# Substitutions in an antibody Fv against proteic killer suppression protein

The target is the proteic killer suppression protein from Bacillota.

Target sequence: MIVVIKNKKLEKIINDRNKLIRKYGPENAKLIIRRLNELKAADSLGIIVEYRIGRCHSLSGDLNGKYALDLDHPDRLIIKPVFEANTDFSKLDLYEVKEVIIEEVKDYHD

Starting Fv, numbered sequentially along each chain: VH: EVQLVESGGGLVQPGGSLRLSCAASGYTFSRFAIHWVRQAPGKGLEWIGGIIPVDGTPIFSPKFKGRFTISADTSKNTAYLQMNSLRAEDTAVYYCARRYNERPLDYWGQGTLVTVSS VL: DIQMTQSPSSLSASVGDRVTITCRASSSIYDSFLHWYQQKPGKAPKLLIYSASKLQSGVPSRFSGSRSGTDFTLTISSLQPEDFATYYCQQDYQPFTFGQGTKVEIK

Here is the predicted structure of the unmutated complex.
């Protein structure tokens, strides 16, 4: 599936192994690359969620409509599915989601 | 109306093989995972494995990998459980159930009984 | 693998009683991974609660789910005659695992 990185700063870090390790540490650097490859290899977000790749699950509250994949605990990779603007999230077909945005690496406290 | 109907159960000898079918109707078959769950008489539920028909790659409980295989035929709206090297402890009712992503097993078939006995 | 330890294994209760069933995960899981099912004799399981606390469509509001740490709880606030059944929790990280079941019987 198509994987887009939200901003140029994050993209530069992810595309440079030394910067990636320096920013997030060696275990997170390894896991971020693994998650990117897993996302790219899957035909849709539905496959990622169904098989719990990276323990993928939907988020709520301020992150409603976004998904998390596990990194090195307590960190998570936050992704956003790309939809048509009028999508009703309660009727969402994740097997139609062919593109995701990598938004951030976030510390998990819940 | 969503329906799942299991078939192919019956009596089989130890060491034998059997193929179960799960015929689906009333929804877009290719877009929902099908999972197989069994229940021995008087016992609890045990997950066997599942498949996403549009993907075609099954997942398995480690207990059953190597003896059981799972496949789907989207042209027939049917999933299959192939069971090999059957043992007496495989005697159970076998259910298929539908799953969609974070939604759990929301529709189940009626089950089909497999009896492994001499 | 994540083991789901369900307690009690059985209980006897009267119509109108409050019933509580607990399911403990052997390691931390997300709420979205935990589901509850009801099964009556000779029938397939029926989904009651998904994602720890979300009520499935058509399920009466006397059923509720909650969590404290690794302990997940199913509560029936006022037991009805049709609620005498066996209840299972299930987690859906691979491999999927079910609790052993809790049989709710008429006292």
């Amino acid at each position: 599936m198509i994987v887009v990185i939200k901003n140029k700063k994050l993209e530069k870090i992810i595309n440079d192994r030394n910067k990636l390790i320096r920013k997030y540490g060696p275990e997170n650097a390894k896991l971020i690359i693994r998650r990117l490859n897993e996302l790219k290899a899957a035909d849709s977000l539905g496959i990622i969620v169904e098989y719990r790749i990276g323990r993928c699950h939907s988020l709520s509250g301020d992150l409603n409509g976004k998904y998390a994949l596990d990194l090195d605990h307590p960190d998570r990779l936050i992704i956003k599915p790309v939809f048509e603007a009028n999508t009703d999230f309660s009727k969402l077909d994740l097997y139609e989601v062919k593109e995701v945005i990598i938004e951030e690496v976030k510390d998990y406290h819940d | 109306e969503v329906q799942l109907v299991e078939s192919g159960g019956g009596l089989v000898q130890p060491g034998g093989s059997l193929r179960l079918s799960c015929a689906a109707s009333g929804y877009t078959f290719s877009r929902f995972a099908i999972h197989w769950v069994r229940q021995a008489p008087g016992k609890g539920l045990e997950w066997i494995g599942g498949i996403i028909p549009v993907d075609g790659t099954p997942i398995f409980s480690p207990k059953f990998k190597g003896r059981f295989t799972i496949s789907a035929d989207t042209s027939k709206n049917t999933a299959y459980l192939q069971m090999n090297s059957l043992r007496a402890e495989d005697t159970a009712v076998y259910y298929c159930a539908r799953r969609y992503n974070e939604r759990p097993l929301d529709y189940w078939g009626q089950g089909t009984l497999v009896t492994v006995s001499s | 693998d994540i083991q789901m330890t369900q307690s009690p294994s059985s209980l006897s209760a009267s119509v109108g009683d409050r019933v509580t069933i607990t399911c403990r995960a052997s390691s931390s899981i997300y709420d979205s991974f935990l589901h509850w099912y009801q099964q009556k004799p000779g029938k397939a399981p029926k989904l009651l609660i998904y994602s720890a606390s979300k009520l499935q469509s058509g399920v009466p509001s006397r059923f509720s789910g909650s969590r404290s740490g690794t302990d997940f709880t199913l509560t029936i606030s006022s037991l009805q005659p049709e609620d005498f059944a066996t209840y299972y929790c299930q987690q859906d990280y691979q491999p999927f695992t079910f609790g052993q079941g809790t049989k709710v019987e008429i006292k």

All structures and binding outcomes here are computed predictions, and none comes from an experiment.

## The CDR3 loops and target Arg52

The first step is light-chain Y93A, at a CDR-L3 tyrosine that rests against target Arg52 and Arg55. The Fv ends up with better predicted binding and becomes the parent, the design on which further substitutions are made. The alanine only grazes target Arg52, while light-chain Gln94 trades a hydrogen bond to the target Tyr51 backbone for packing against that residue. The ring seems dispensable, though the contacts don't explain the gain.

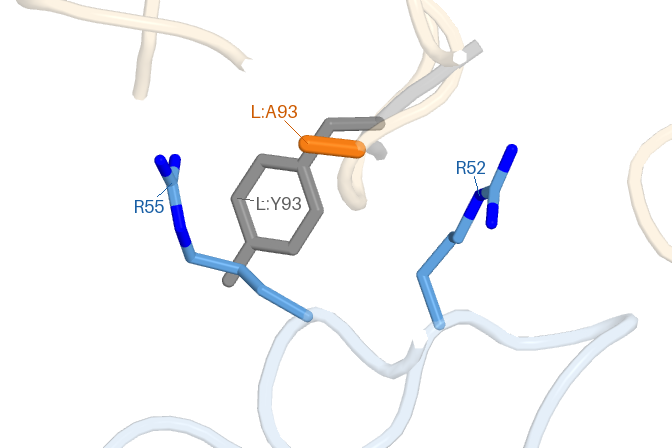
Light-chain Y93A, with the old side chain gray, the new one orange, and target Arg52 and Arg55 blue. Here and below, any dashes link polar atoms that lie close in one sampled model; the text follows the consensus of the predictions, so the two can differ.

Heavy-chain E102K reverses the charge of a CDR-H3 glutamate that forms a salt bridge with target Arg52, packs against Val49 and His57, and hydrogen-bonds to the Ser58 side chain and backbone. The predicted effect is strongly unfavorable, and the parent stays. The variant cannot be placed reliably, probably because lysine faces a like charge and cannot accept those hydrogen bonds.

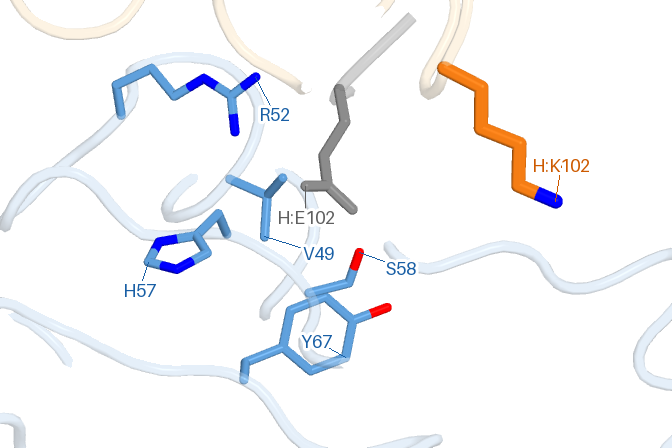
Heavy-chain E102K laid onto the parent's pose, with target Val49, Arg52, His57 and Ser58.

Heavy-chain R99F+N101R changes the same loop. Arg99 pairs with target Glu50, close to target Arg52, while Asn101 hydrogen-bonds to the target Gly46 backbone and touches Val49 and Leu94. Set against the parent, the variant is a weaker predicted binder and is dropped. The phenylalanine meets target Glu50 without a salt bridge, and heavy-chain Ala33 and His35 also let go of it. The new arginine reaches the target Leu92 backbone instead of Gly46. Depriving the glutamate of polar partners is a plausible cost, but either substitution could be responsible.

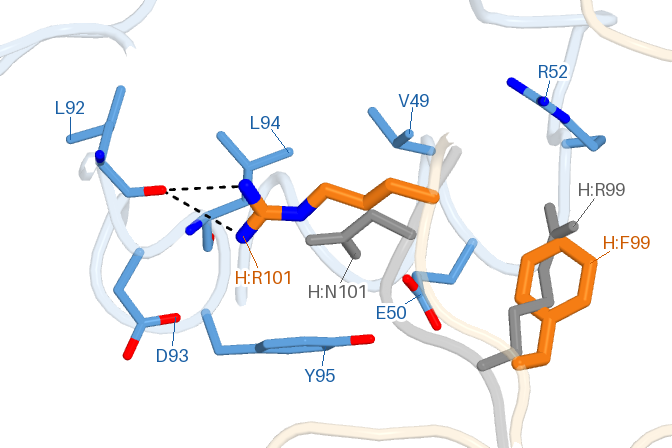
Heavy-chain R99F+N101R with target Val49, Glu50, Arg52, Leu92 and Leu94.

## The edges of CDR-L1 and CDR-H2

In light-chain I29S+D31P, the original isoleucine only brushes target Arg55 and the aspartate has no lasting contact. The Fv ends up binding worse in the prediction, so the parent stands. The serine skims target Arg55, His73 and Arg76, the proline stays clear, and heavy-chain Glu102 loses its salt bridge to target Arg52. A reshaped CDR-L1 may shift how the Fv sits.

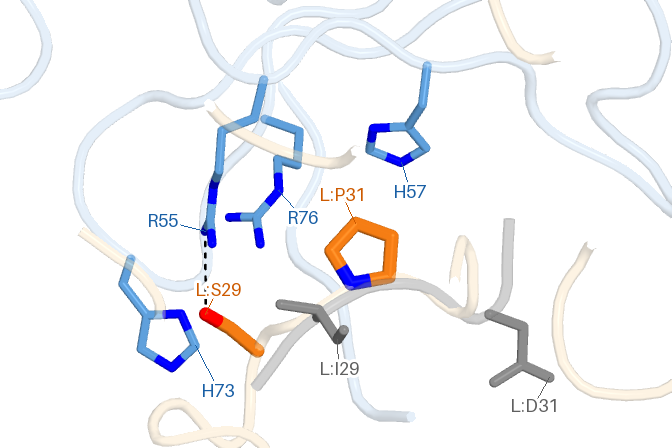
Light-chain I29S+D31P, with the parent laid onto the new pose, near target Arg55, His73 and Arg76.

Heavy-chain T57R replaces a CDR-H2 threonine whose backbone hydrogen-bonds to target Tyr51. The computed effect is neutral, and the threonine is kept. Arginine makes the same bond, presumably because a main-chain contact asks little of the side chain.

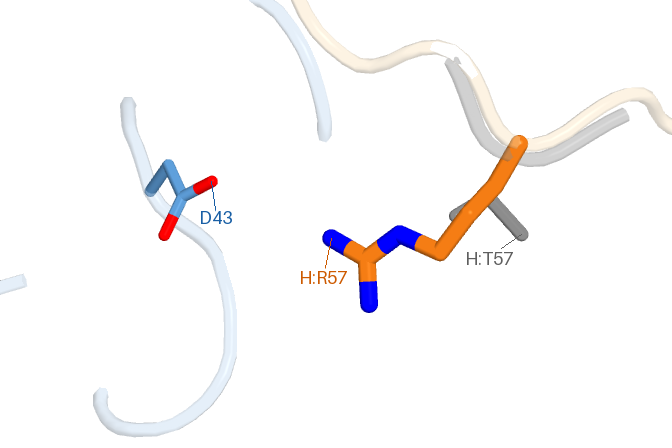
Heavy-chain T57R near target Asp43.

## The target's Leu94 patch and the Arg52–Ser58 stretch

The next step is heavy-chain D55G+N101F. Asp55 lies against target Ile47, near the like charge of target Asp43, and Asn101 sits by target Gly46, Val49 and Leu94. This variant is a stronger predicted binder and becomes the parent. The glycine makes no steady contact, while the phenylalanine covers target Gly46, Val49, Glu50, Leu94 and Tyr95 and keeps its backbone bond to Glu50. Neighboring heavy-chain Tyr100 gives up some contacts. Filling a largely nonpolar patch and relieving charge repulsion could both contribute.

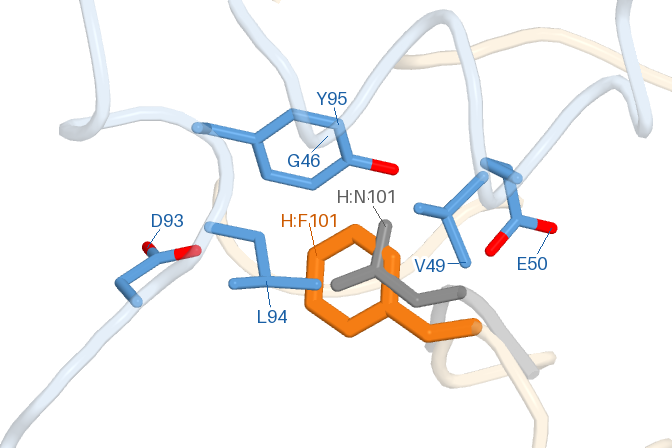
Heavy-chain N101F with target Gly46, Val49, Glu50, Leu94 and Tyr95.

Light-chain F33R replaces a CDR-L1 ring lying against target Arg52 and Arg55. Predicted binding ends up far worse, and the parent stays. The new arginine sits against target Arg52, which loses its salt bridge to heavy-chain Glu102 and its bond to the light-chain Ser32 backbone. Repulsion probably unsettles this network.

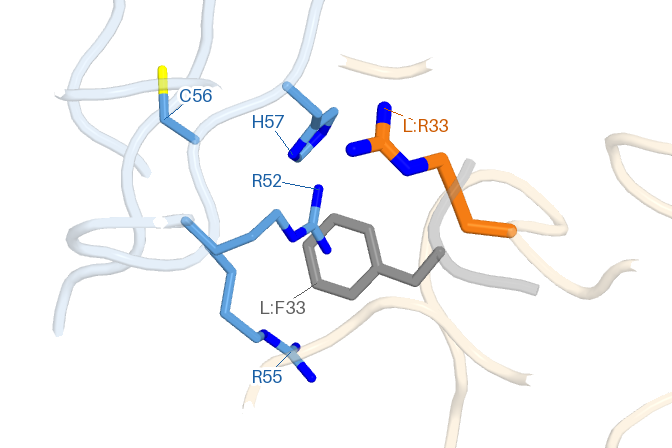
Light-chain F33R with target Arg52, Arg55, Cys56 and His57.

Heavy-chain I51V+F101M alters an isoleucine that scarcely reaches target Tyr51 and the ring covering the Leu94 patch. The predicted effect is neutral, and neither is kept. Valine remains peripheral and methionine reproduces the ring's contacts, suggesting that the patch needs nonpolar bulk more than aromaticity.

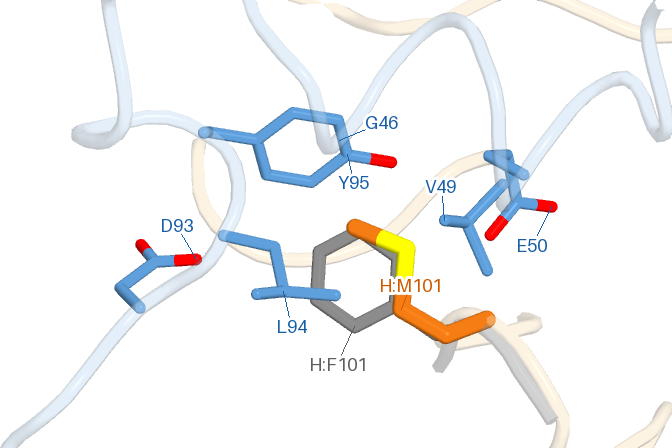
Heavy-chain F101M with target Gly46, Val49, Leu94 and Tyr95.

Heavy-chain E102D + light-chain S32N shortens the glutamate linking target Arg52 and Ser58, and replaces a serine whose backbone binds that arginine. Against the parent, this is a far weaker predicted binder and is dropped. No dependable pose emerges. Aspartate may have the charge without the reach, although the asparagine could also be at fault.

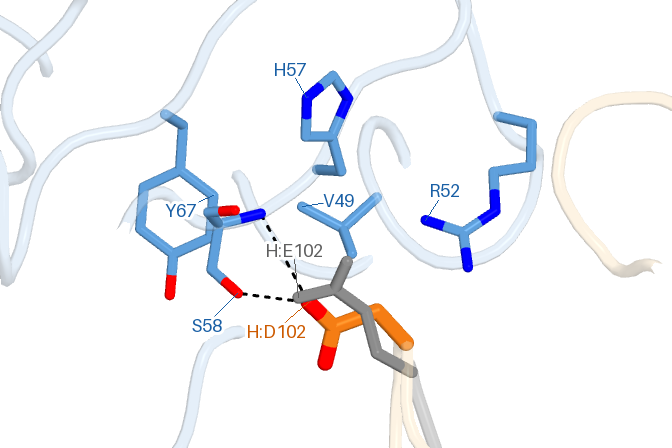
Heavy-chain E102D with target Val49, Arg52, His57 and Ser58.

## The CDR1 loops and their neighbors

Heavy-chain R31T+Y100S removes an arginine that pairs with target Asp93 and bonds to the Lys91 backbone, along with a tyrosine that bonds to the target Leu92 backbone. The computed effect is strongly unfavorable, leaving the parent in place. Threonine still touches target Asp93, but serine has no stable contact. Heavy-chain Ile52 and Phe101 lose their backbone bonds to the target, and heavy-chain Glu102 its salt bridge. The tyrosine may brace CDR-H3, but this step doesn't isolate it.

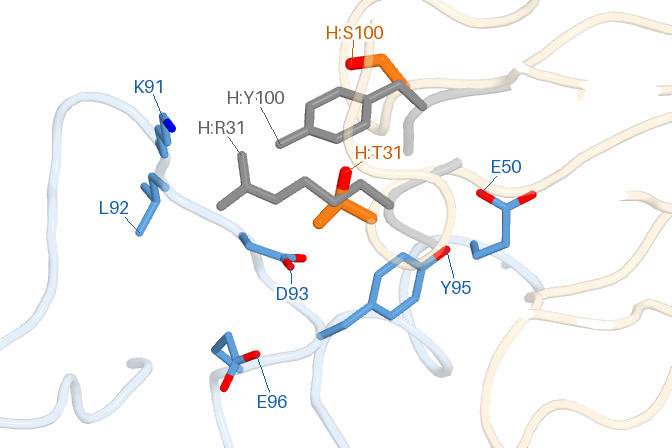
Heavy-chain R31T+Y100S with target Lys91, Leu92, Asp93 and Tyr95.

Heavy-chain F32D + light-chain F33Y changes a ring with no persistent target contact and the ring against target Arg52 and Arg55, respectively. The Fv ends up with far worse predicted binding and is set aside. The tyrosine keeps that packing and adds a bond to the target Arg55 backbone, so the contacts don't explain the drop.

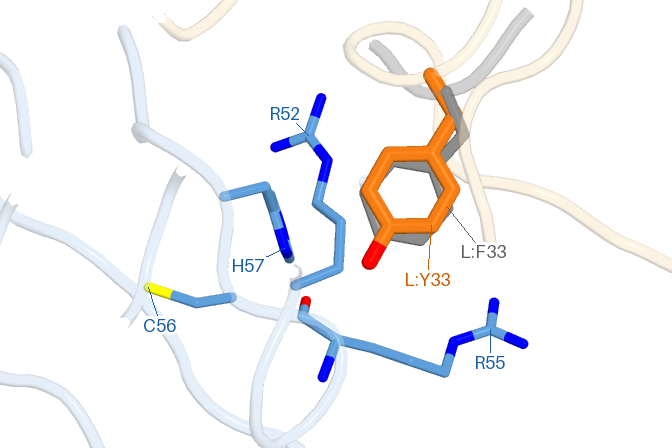
Light-chain F33Y beside target Arg52, Arg55, Cys56 and His57.

Heavy-chain R31L+I52A replaces the arginine paired with target Asp93 and trims a CDR-H2 isoleucine touching target Ile47, Glu50, Tyr51 and Tyr95. The variant is predicted to bind more strongly and becomes the parent. Leucine packs against target Asp93 without the salt bridge, which therefore seems dispensable. Alanine keeps the backbone bond to target Tyr51, and heavy-chain Pro53 now meets target Tyr95. The smaller side chain may let CDR-H2 settle closer, though the gain belongs to the pair.

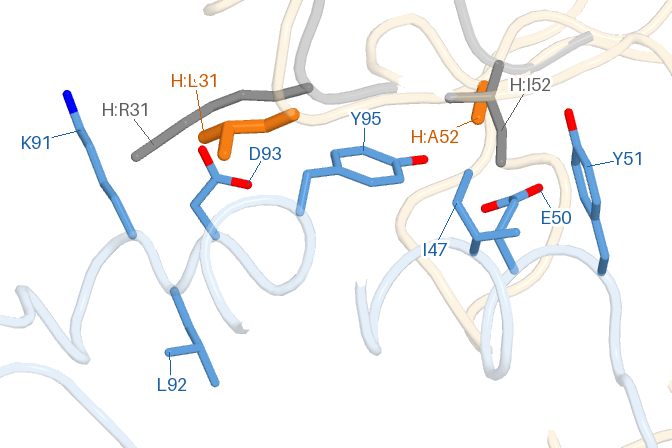
Heavy-chain R31L+I52A with target Ile47, Tyr51, Asp93 and Tyr95.

## CDR-H3 and the light-chain face

Heavy-chain F101L replaces the ring, which in this parent touches target Gly46, Asp93, Leu94 and Tyr95. The predicted effect is neutral, and phenylalanine stays. Leucine retains most of the packing and the backbone bond to target Glu50, again suggesting that aromaticity is optional.

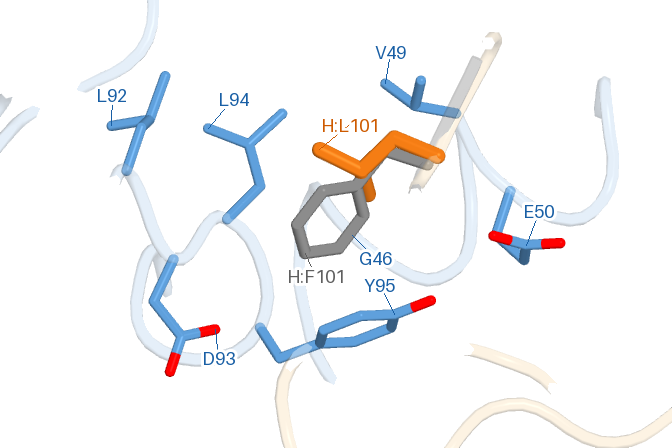
Heavy-chain F101L with target Gly46, Glu50, Leu94 and Tyr95.

Heavy-chain I51F + light-chain F33Y enlarges the isoleucine that grazes target Tyr51 and adds a hydroxyl to the ring against target Arg52, Arg55 and His57. Modelled binding ends up far worse, and the parent stands. The new phenylalanine hardly reaches the target, while the tyrosine bonds to the target Arg55 and Cys56 backbones. Burying its hydroxyl may cost more than those bonds repay. However, in both steps containing light-chain F33Y, the accompanying substitution could have disturbed the Fv's own packing.

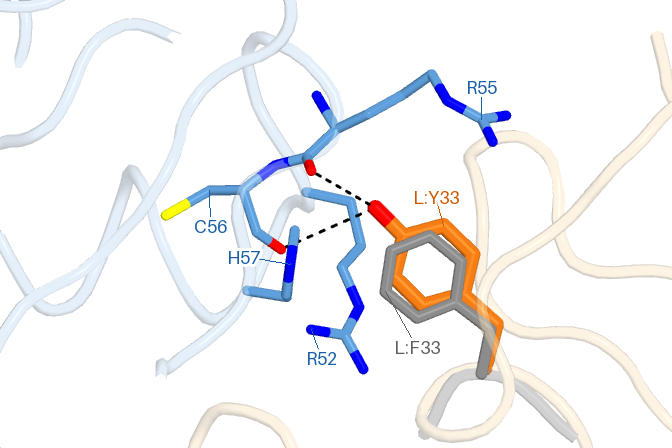
Light-chain F33Y with target Arg52, Arg55, Cys56 and His57.

Heavy-chain F101I puts a β-branched side chain in place of the ring on the Leu94 patch. Compared with the parent, it is a weaker predicted binder and is dropped. Isoleucine packs against target Gly46, Val49, Glu50 and Leu94, but loses Tyr95 and the backbone bond to Glu50. Since leucine is tolerated, branching next to the main chain is the likely problem.

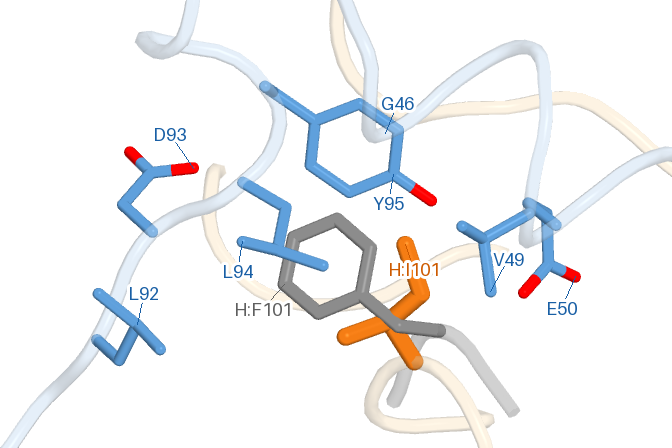
Heavy-chain F101I with target Gly46, Val49, Glu50, Leu94 and Tyr95.

Light-chain D92W+Q94Y replaces a CDR-L3 aspartate paired with target Arg52 and a glutamine that touches target Tyr51 and bonds to its backbone. The predicted effect is strongly unfavorable, and the parent is retained. The variant finds no convincing pose, perhaps because of the lost charge, the added bulk or both.

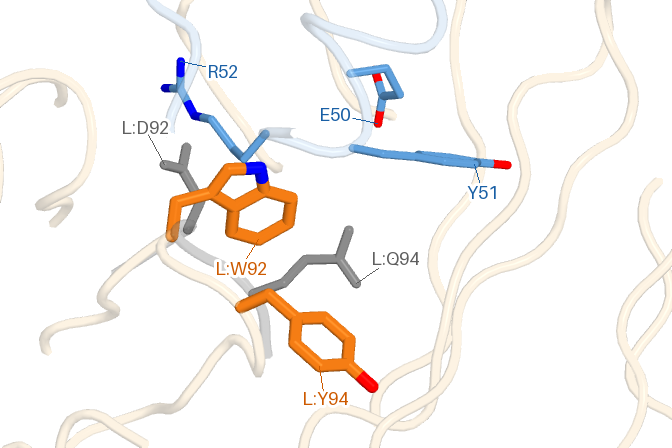
Light-chain D92W+Q94Y laid onto the parent's pose, with target Glu50, Tyr51 and Arg52.

## The whole interface

The best design carries light-chain Y93A and heavy-chain R31L+I52A+D55G+N101F. It has a confidently modelled interface and is predicted to bind far better than the starting Fv.

Final sequence: VH: EVQLVESGGGLVQPGGSLRLSCAASGYTFSLFAIHWVRQAPGKGLEWIGGIAPVGGTPIFSPKFKGRFTISADTSKNTAYLQMNSLRAEDTAVYYCARRYFERPLDYWGQGTLVTVSS VL: DIQMTQSPSSLSASVGDRVTITCRASSSIYDSFLHWYQQKPGKAPKLLIYSASKLQSGVPSRFSGSRSGTDFTLTISSLQPEDFATYYCQQDAQPFTFGQGTKVEIK

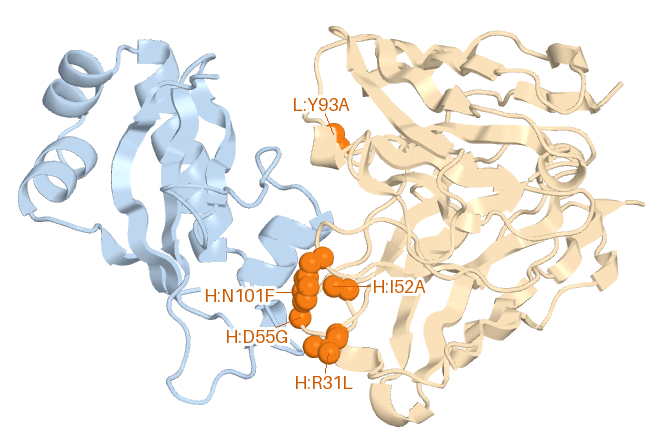
The final complex, with the target pale blue, the Fv pale orange, and side chains that differ from the start as orange spheres.

The predictions favor surrounding target Arg52 with acidic side chains, heavy-chain Glu102 and light-chain Asp92, and with the plain ring of light-chain Phe33. Nearby, light-chain Tyr30 hydrogen-bonds to target Asp70 and Arg76. Target Glu50 appears best served by its polar partners, heavy-chain Arg99 and His35. The target's Leu94 patch suits a sizeable nonpolar residue at heavy-chain 101, whether phenylalanine, leucine or methionine, with heavy-chain Tyr100 kept beside it. Alanine is favored over tyrosine at light-chain 93. Small residues at heavy-chain 52 and 55 and leucine at heavy-chain 31 are also favored, though only on the evidence of paired substitutions.

The predictions argue against adding positive charge near target Arg52 and against β-branching at heavy-chain 101. With less certainty about which substitution is responsible, they also disfavor shortening heavy-chain Glu102, tyrosine at light-chain 33, and bulky aromatics at light-chain 92 and 94.